# Antibody substitutions against a DUF370 domain-containing protein

The target is a DUF370 domain-containing protein from Bacillota: MYLHLGENVVINSKRIVAIIDLETSTVSKKTRDFLKNAQKGSIVVNVSDELPKSAVICERNGEKEVYISQISTATLQKRAEKI

The starting antibody Fv, with heavy (HC) and light (LC) chains each numbered sequentially, is: VH: DVQLQESGPSLVKPSQTLSLTCSVTGDSVTSGGWSWIRKFPGNRLEYMGFVNSKGKPRYNPSLKSRISITRDTSKNQYYLDLNSVTTEDTATYYCANSRLEYWGQGTLVTVSA VL: DIVLTQSPATLSVTPGNSVSLSCRASQSVISQLHWYQQKSHESPRLLIKYAPLRASGIPSRFSGSGSGTDFTLSINSVETEDFGMYFCQQDEDNPYTFGGGTKLEIK

In silico complex, binder last:
Amino acid sequence: MYLHLGENVVINSKRIVAIIDLETSTVSKKTRDFLKNAQKGSIVVNVSDELPKSAVICERNGEKEVYISQISTATLQKRAEKI
Amino acid sequence: DVQLQESGPSLVKPSQTLSLTCSVTGDSVTSGGWSWIRKFPGNRLEYMGFVNSKGKPRYNPSLKSRISITRDTSKNQYYLDLNSVTTEDTATYYCANSRLEYWGQGTLVTVSA
Amino acid sequence: DIVLTQSPATLSVTPGNSVSLSCRASQSVISQLHWYQQKSHESPRLLIKYAPLRASGIPSRFSGSGSGTDFTLSINSVETEDFGMYFCQQDEDNPYTFGGGTKLEIK
Repeated sequence: MYLHLGENVVINSKRIVAIIDLETSTVSKKTRDFLKNAQKGSIVVNVSDELPKSAVICERNGEKEVYISQISTATLQKRAEKI
Repeated sequence: DVQLQESGPSLVKPSQTLSLTCSVTGDSVTSGGWSWIRKFPGNRLEYMGFVNSKGKPRYNPSLKSRISITRDTSKNQYYLDLNSVTTEDTATYYCANSRLEYWGQGTLVTVSA
Repeated sequence: DIVLTQSPATLSVTPGNSVSLSCRASQSVISQLHWYQQKSHESPRLLIKYAPLRASGIPSRFSGSGSGTDFTLSINSVETEDFGMYFCQQDEDNPYTFGGGTKLEIK
């Protein structure tokens, strides 16, 4: 099924590995370090210029991709559960 | 500032193997995936395949019997080998990252007797 | 293979005018549709990614729209530096494929 990330960007929800809350988060150090490195690398897709609320981590063909969205994780999880 | 540069022969005889090298600077060849693309005369682009960050390739099915994409992590390079070439393999060959954001300058390879 | 059909094959335009380039996919590519510019003797340059998102450093006169099978690249107020080839590319399914291109040329 498909997940809308805002700005008419849509992804295949089967590729999602994790959805991270960027507004308030108690994520592990490993996850924080991954996001810092992803921002320095070329694997980040910024869905909008608005303040980010979520990071959607995807994997395909052994490659990771991180979508930074202005949509809250609560809204994204609701959208993903309607599959 | 990732930079990619193709190198290899500009002329290859039919039935031989076309072998190209892509040198990667500004990033490690193990940090992501790396692709080969070619552009035929007449402006037709063909995605040939890639090797992922773990060294596993995935190929365009139309080339699968003839193509090999590998890498050397110690030299920070990855490679294209295309077997049994014909004049129809004459093209400009590009290396690029897996998301096709960073491209080499391209190298024209002519297959001719 | 997913076939990407670009139209028109050639656009002749006077600088300052606006144009739209079409890319139609033979089956849904969702938002996995990207646009490249290639000028003579240059490598392709990524313009638009994931259907509507401008790549870093791309002028705002370039915009993308569409999802599924029908996609458009719009160039508002074409500048002389914009002339060249434009390709769409999908990475939803293997093999990844390119459209046949639209040549944008000066009128």

All structures here are predictions, and every outcome is calculated from them rather than measured.

## HC G33Y + LC I30T + LC D91G

How do these substitutions in CDR-H1, L1 and L3 compare with the start?

The modelled interface improves, and this becomes the best design so far. HC Y33 trades glycine's backbone hydrogen bond to target E63 for packing against I43 and E63. LC T30 adds target I11 to its neighbors, while LC G91 loses a backbone bond to target R60. The added ring may help, but its effect is not isolated.

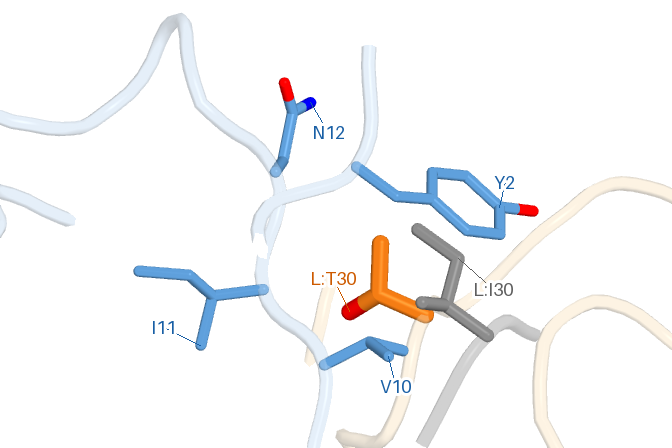
LC I30T beside target Y2, V10, I11 and N12, with the old side chain gray, the new orange and the target blue. The close-ups each come from a single predicted structure, whose polar contacts are dashed; the discussion ignores those that don't recur across predictions.

## LC Q32D + LC G91Y

What do an acid in CDR-L1 and a ring in CDR-L3 do?

The calculation strongly disfavors them. LC Q32 had rested against target R60 and hydrogen-bonded to Y67, while LC G91 only grazed R60. The mutant cannot be placed reliably, perhaps because aspartate is too short or tyrosine crowds R60.

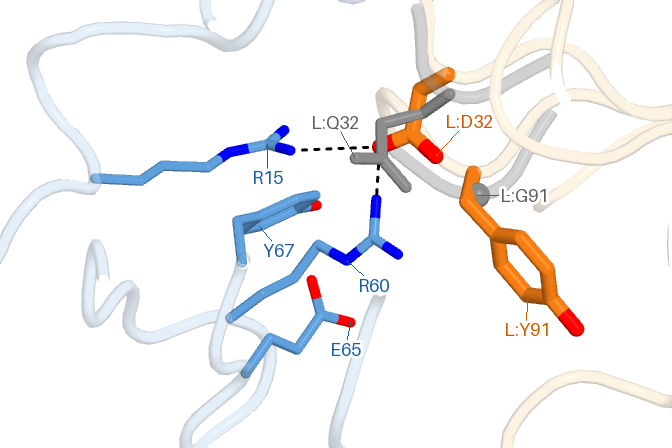
LC Q32D + LC G91Y near target R15, R60, E65 and Y67.

## HC R99I + LC T30F

What happens when CDR-H3 and L1 become more hydrophobic?

This mutant is expected to be a stronger binder and is carried forward. HC I99 gives up arginine's hydrogen bonds to the target S42 and V44 backbone and settles against I43, as does HC S98. LC F30 covers target Y2, V10, I11 and N12, as threonine did. Both substitutions plausibly bury more nonpolar surface.

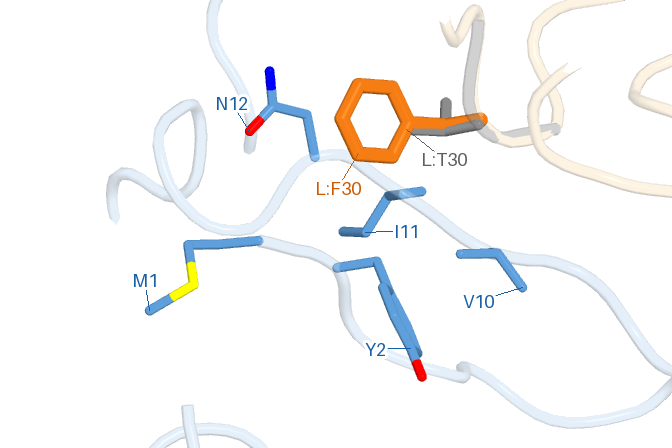
LC T30F beside target Y2, V10, I11 and N12.

## LC S31Y + LC Y50K

How does the design fare with tyrosine added to CDR-L1 and removed from L2?

The modelled interface deteriorates sharply. LC S31 had hydrogen-bonded to the target V10 backbone through both backbone and side chain, and LC Y50 lay against target V45 and Y67. No dependable arrangement emerges; bulk beside the strand or charge on a nonpolar patch could be responsible.

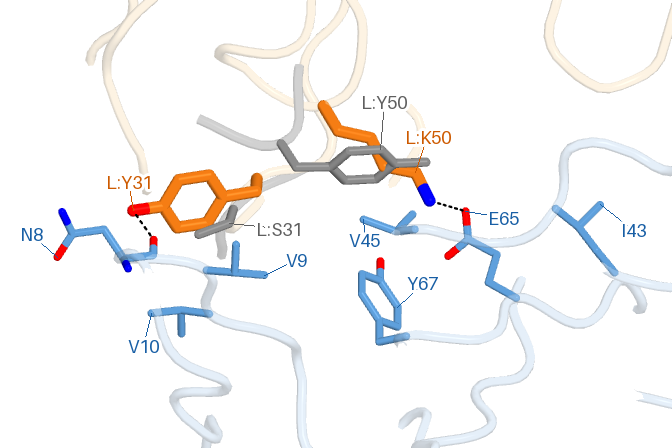
LC S31Y + LC Y50K near target V9, V10, V45 and Y67.

## HC S98I + LC F30Q

What if CDR-H3 gains a nonpolar side chain and L1 a polar one?

A much weaker binder is expected. LC Q30 loses phenylalanine's contact with target Y2. HC I98 still meets target I43, but HC I99 no longer does, suggesting that a larger residue at 98 displaces its neighbor.

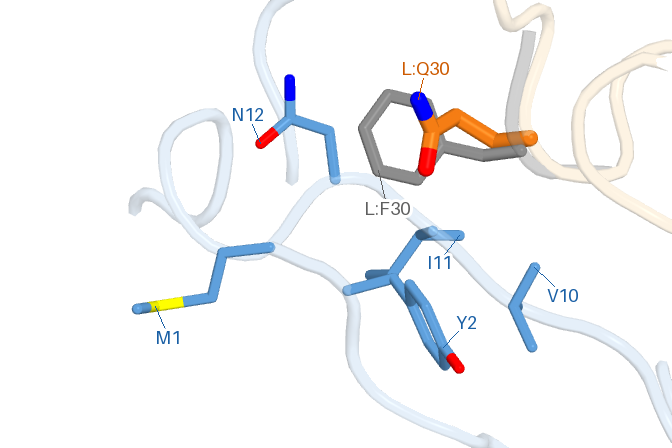
LC F30Q beside target Y2, V10, I11 and N12.

## LC Y50L + LC L53I

How does a more aliphatic CDR-L2 perform?

It is disfavored by the calculation. LC L50 still touches target V45 and Y67, and LC I53 still touches V9 and V47. The partners are unchanged, so the contacts do not explain the decline.

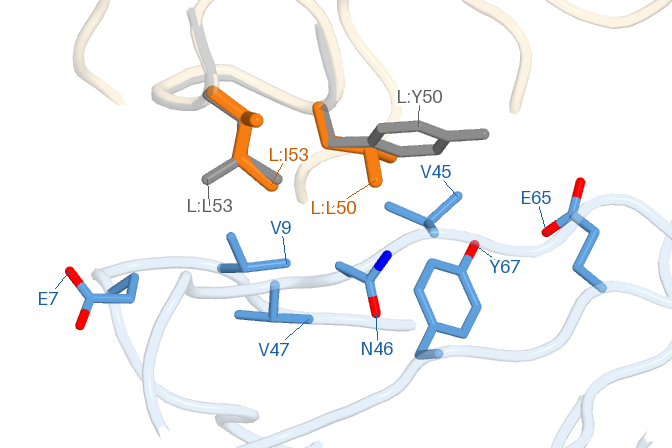
LC Y50L + LC L53I near target V9, V45, V47 and Y67.

## HC Y33S + HC F50Y

What follows from moving a tyrosine from CDR-H1 to H2?

The modelled interface is about level, so the best design so far stays. HC S33 exchanges packing on target I43 and E63 for a hydrogen bond to E63. HC Y50 bonds to the target N61 backbone, where phenylalanine only brushed that residue, and lies against E63. Gains and losses may cancel.

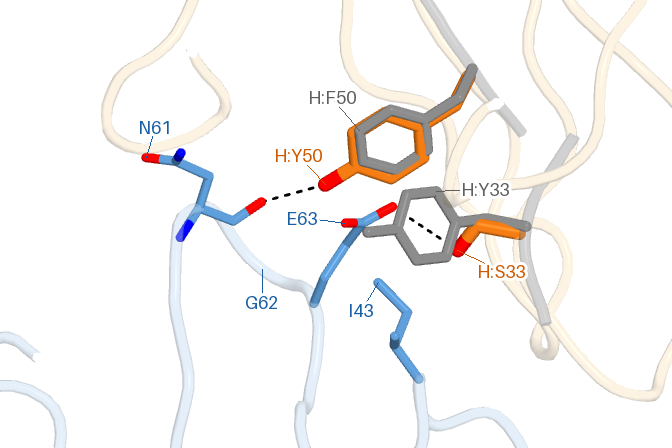
HC Y33S + HC F50Y near target I43, N61 and E63.

## HC N52R + LC D93P + LC N94R

What do two arginines and a proline bring to CDR-H2 and L3?

The mutant is strongly disfavored. HC R52 and LC R94 gain hydrogen bonds to the backbone of target G62 and N61, respectively. However, LC P93 forfeits a salt bridge to target R15, and LC E92 and Y96 lose bonds to R15 and N61. Removing an acid and adding positive charge probably suits this arginine-bearing region poorly.

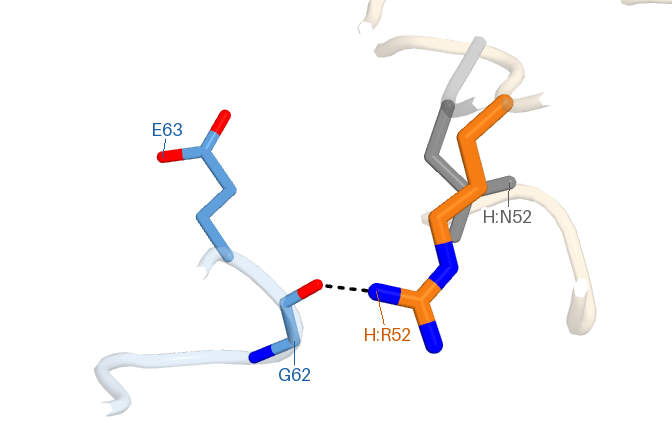
HC N52R beside target G62 and E63.

## HC R58W + LC F30L + LC Y50F

How do these hydrophobic replacements in CDR-H2, L1 and L2 fare?

The modelled interface deteriorates. HC W58 loses arginine's contact with target N61 and finds no lasting partner. LC L30 and F50 keep their predecessors' neighbors, but LC Q32 leaves target R60. No single cause can be picked out.

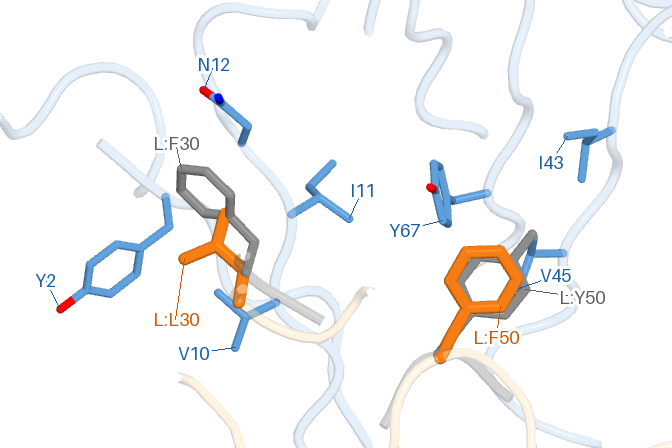
LC F30L + LC Y50F near target Y2, V10, V45 and Y67.

## HC R58I + LC S31N

What about isoleucine in CDR-H2 with asparagine in L1?

Predicted binding is essentially unchanged, and neither is kept. HC I58 touches target N61 as arginine did. LC N31 preserves the backbone pairing with target V10 and trades serine's side-chain bond for one to Y67. A modest polar residue appears tolerable here.

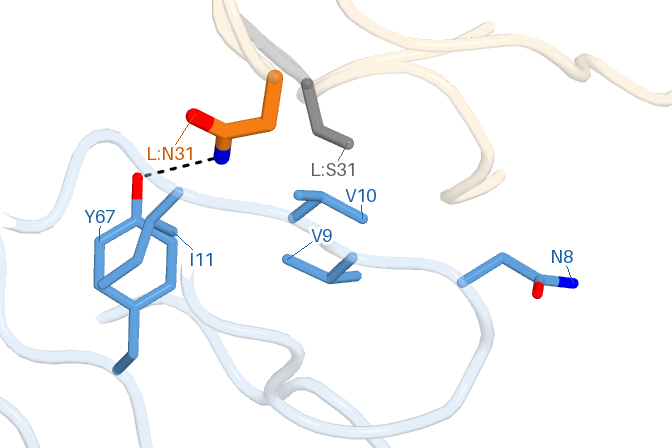
LC S31N beside target V9, V10, I11 and Y67.

## HC R58Y + LC G91S

What comes of placing hydroxyl groups in CDR-H2 and L3?

The calculation favors this mutant, making it the best design so far. HC Y58 keeps the packing against target N61 and adds a hydrogen bond to its backbone, while LC S91 restores the backbone bond to target R60. HC N52 and S53 also gain bonds to target N61 and E63. Together these probably secure the target's loop.

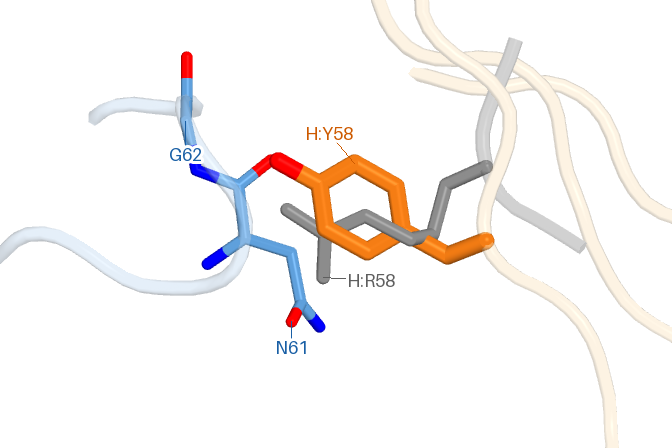
HC R58Y beside target N61 and G62.

## HC S98F + LC S31I

How does the design respond when serines in CDR-H3 and L1 turn hydrophobic?

It is expected to bind far more weakly. LC I31 touches target V9, V10 and I11 but loses serine's hydrogen bonds to V10. HC F98 meets target I43 while HC Y33 and I99 lose it, again hinting at crowding.

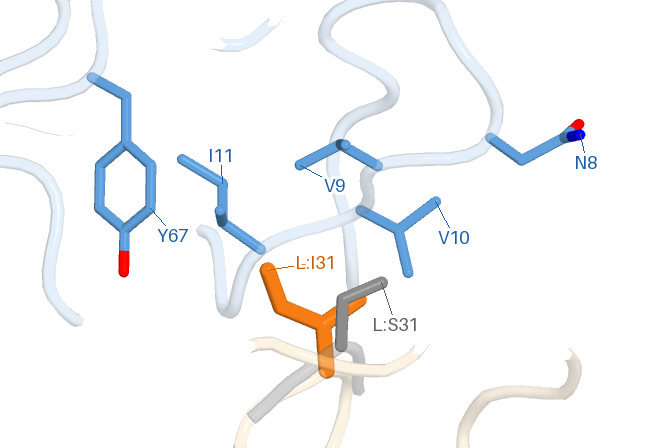
LC S31I beside target V9, V10 and I11.

## HC Y33W + HC S53N + LC S31P

What is the effect of these substitutions across CDR-H1, H2 and L1?

The modelled interface deteriorates greatly, and the binder's position becomes uncertain. HC Y33 had covered target I43 and E63, HC S53 bonded to E63, and LC S31 paired with target V10. Proline lacks a backbone NH and could disrupt that pairing, though the other substitutions may contribute.

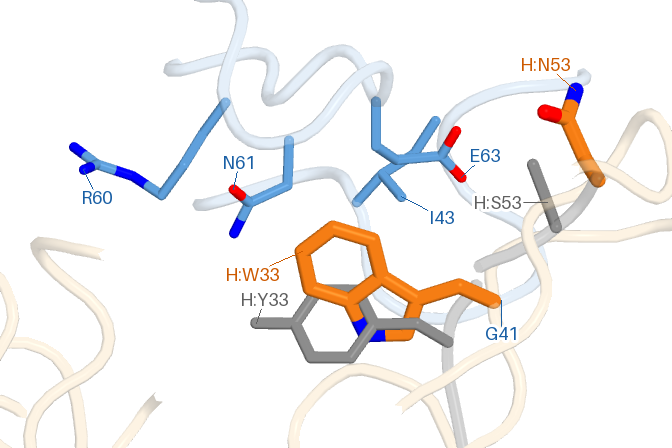
HC Y33W + HC S53N near target I43, N61 and E63.

## LC Q32S + LC Y50I + LC L53F

What results from reshaping CDR-L1 and L2 together?

This combination is heavily disfavored by the calculation. LC S32 loses glutamine's contacts with target R60 and Y67, and LC I50 keeps V45 but loses Y67. LC F53 adds target V45 to V9 and V47, apparently without compensating.

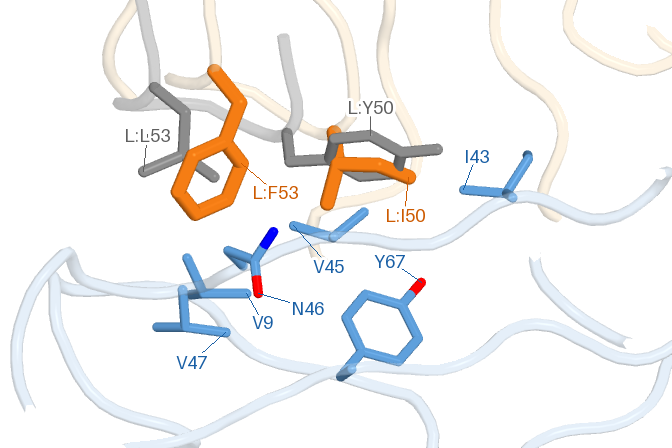
LC Y50I + LC L53F near target V9, V45, V47 and Y67.

## HC Y58S + LC S31W

What if CDR-H2 loses a ring while L1 gains one?

The mutant is expected to be a far weaker binder. The model finds no trustworthy placement once HC Y58's hold on target N61 and LC S31's on V10 are both altered. Serine may be too short for the former, and tryptophan too large for the latter.

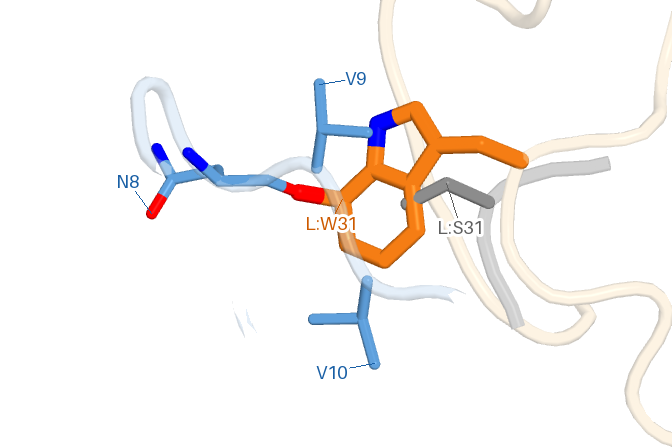
LC S31W beside target N8, V9 and V10.

## LC Y50Q + LC L53D

How does a more polar CDR-L2 perform?

The modelled interface deteriorates markedly. LC Q50 retains target V45 but loses Y67, and LC D53 abandons V9 and V47, merely skimming V45. These valines offer a carboxylate no side-chain partner, which likely contributes.

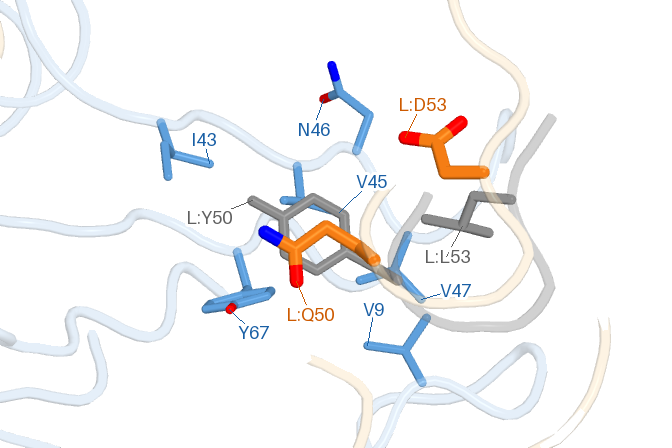
LC Y50Q + LC L53D near target V9, V45, V47 and Y67.

## HC Y33S + HC F50W + LC L53N

Where do these substitutions in CDR-H1, H2 and L2 lead?

The calculation disfavors them. HC S33 and W50 hydrogen-bond to target E63, but HC S53 loses its bonds there, and position 33 no longer covers I43. LC N53 only grazes the target valines that leucine covered, consistent with a preference for nonpolar contact.

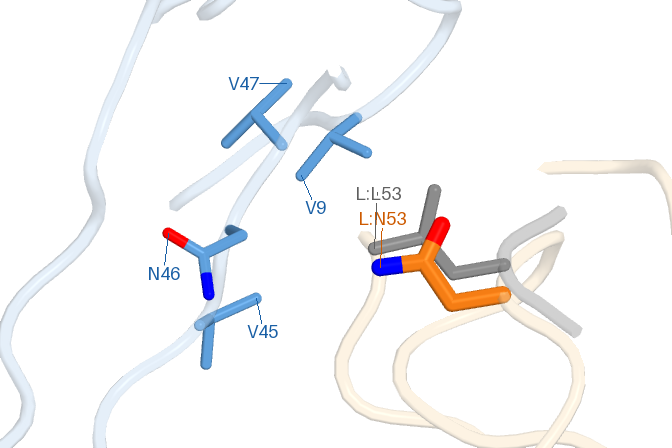
LC L53N beside target V9, V45, N46 and V47.

## HC Y33K + HC S98Y + LC Y50L

What happens with lysine in CDR-H1, tyrosine in H3 and leucine in L2?

A weaker binder is expected. HC K33 leaves target I43, forming a salt bridge with E63 and a bond to the G41 backbone. HC Y98 and LC L50 keep the previous partners. HC N52 and S53 lose their bonds to target N61 and E63, respectively, which may outweigh the new charge pair.

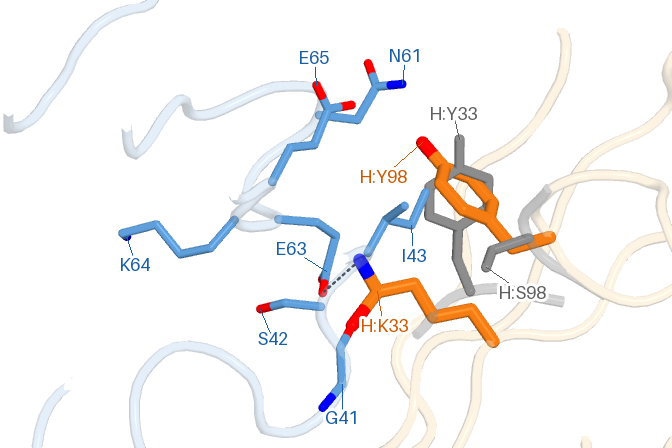
HC Y33K + HC S98Y near target G41, I43 and E63.

## What this target wants from a binder

The best design overall carries HC G33Y + HC R58Y + HC R99I + LC I30F + LC D91S. It is strongly favored over the start, with a confidently predicted interface.

Its sequence is: VH: DVQLQESGPSLVKPSQTLSLTCSVTGDSVTSGYWSWIRKFPGNRLEYMGFVNSKGKPYYNPSLKSRISITRDTSKNQYYLDLNSVTTEDTATYYCANSILEYWGQGTLVTVSA VL: DIVLTQSPATLSVTPGNSVSLSCRASQSVFSQLHWYQQKSHESPRLLIKYAPLRASGIPSRFSGSGSGTDFTLSINSVETEDFGMYFCQQSEDNPYTFGGGTKLEIK

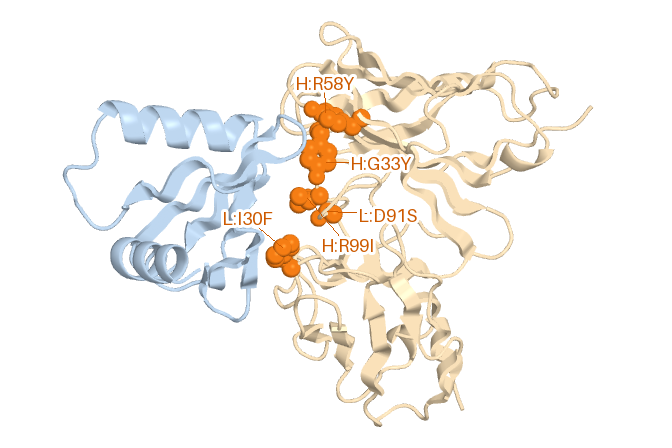
The final complex, with the target pale blue, the binder pale orange and side chains that differ from the start as orange spheres.

The predictions favor hydrophobic cover on the target's strands and adjoining surface: LC F30 over Y2 and V10–N12, LC Y50 over V45 and Y67, LC L53 over V9 and V47, and HC Y33 and I99 over I43. They favor small residues at HC 98 and LC 31, with the latter polar and paired to the target V10 backbone.

Around target R60–E63, they favor hydrogen bonding from HC N52, S53 and Y58 and a small LC S91. LC Q32 spans target R60 and Y67, while acidic LC E92 pairs with R15 and R60.

The calculations discourage bulk at LC 31 or HC 98, polar residues at LC 53, and replacing LC Y50 or Q32. Because substitutions were always combined, these preferences remain inferences.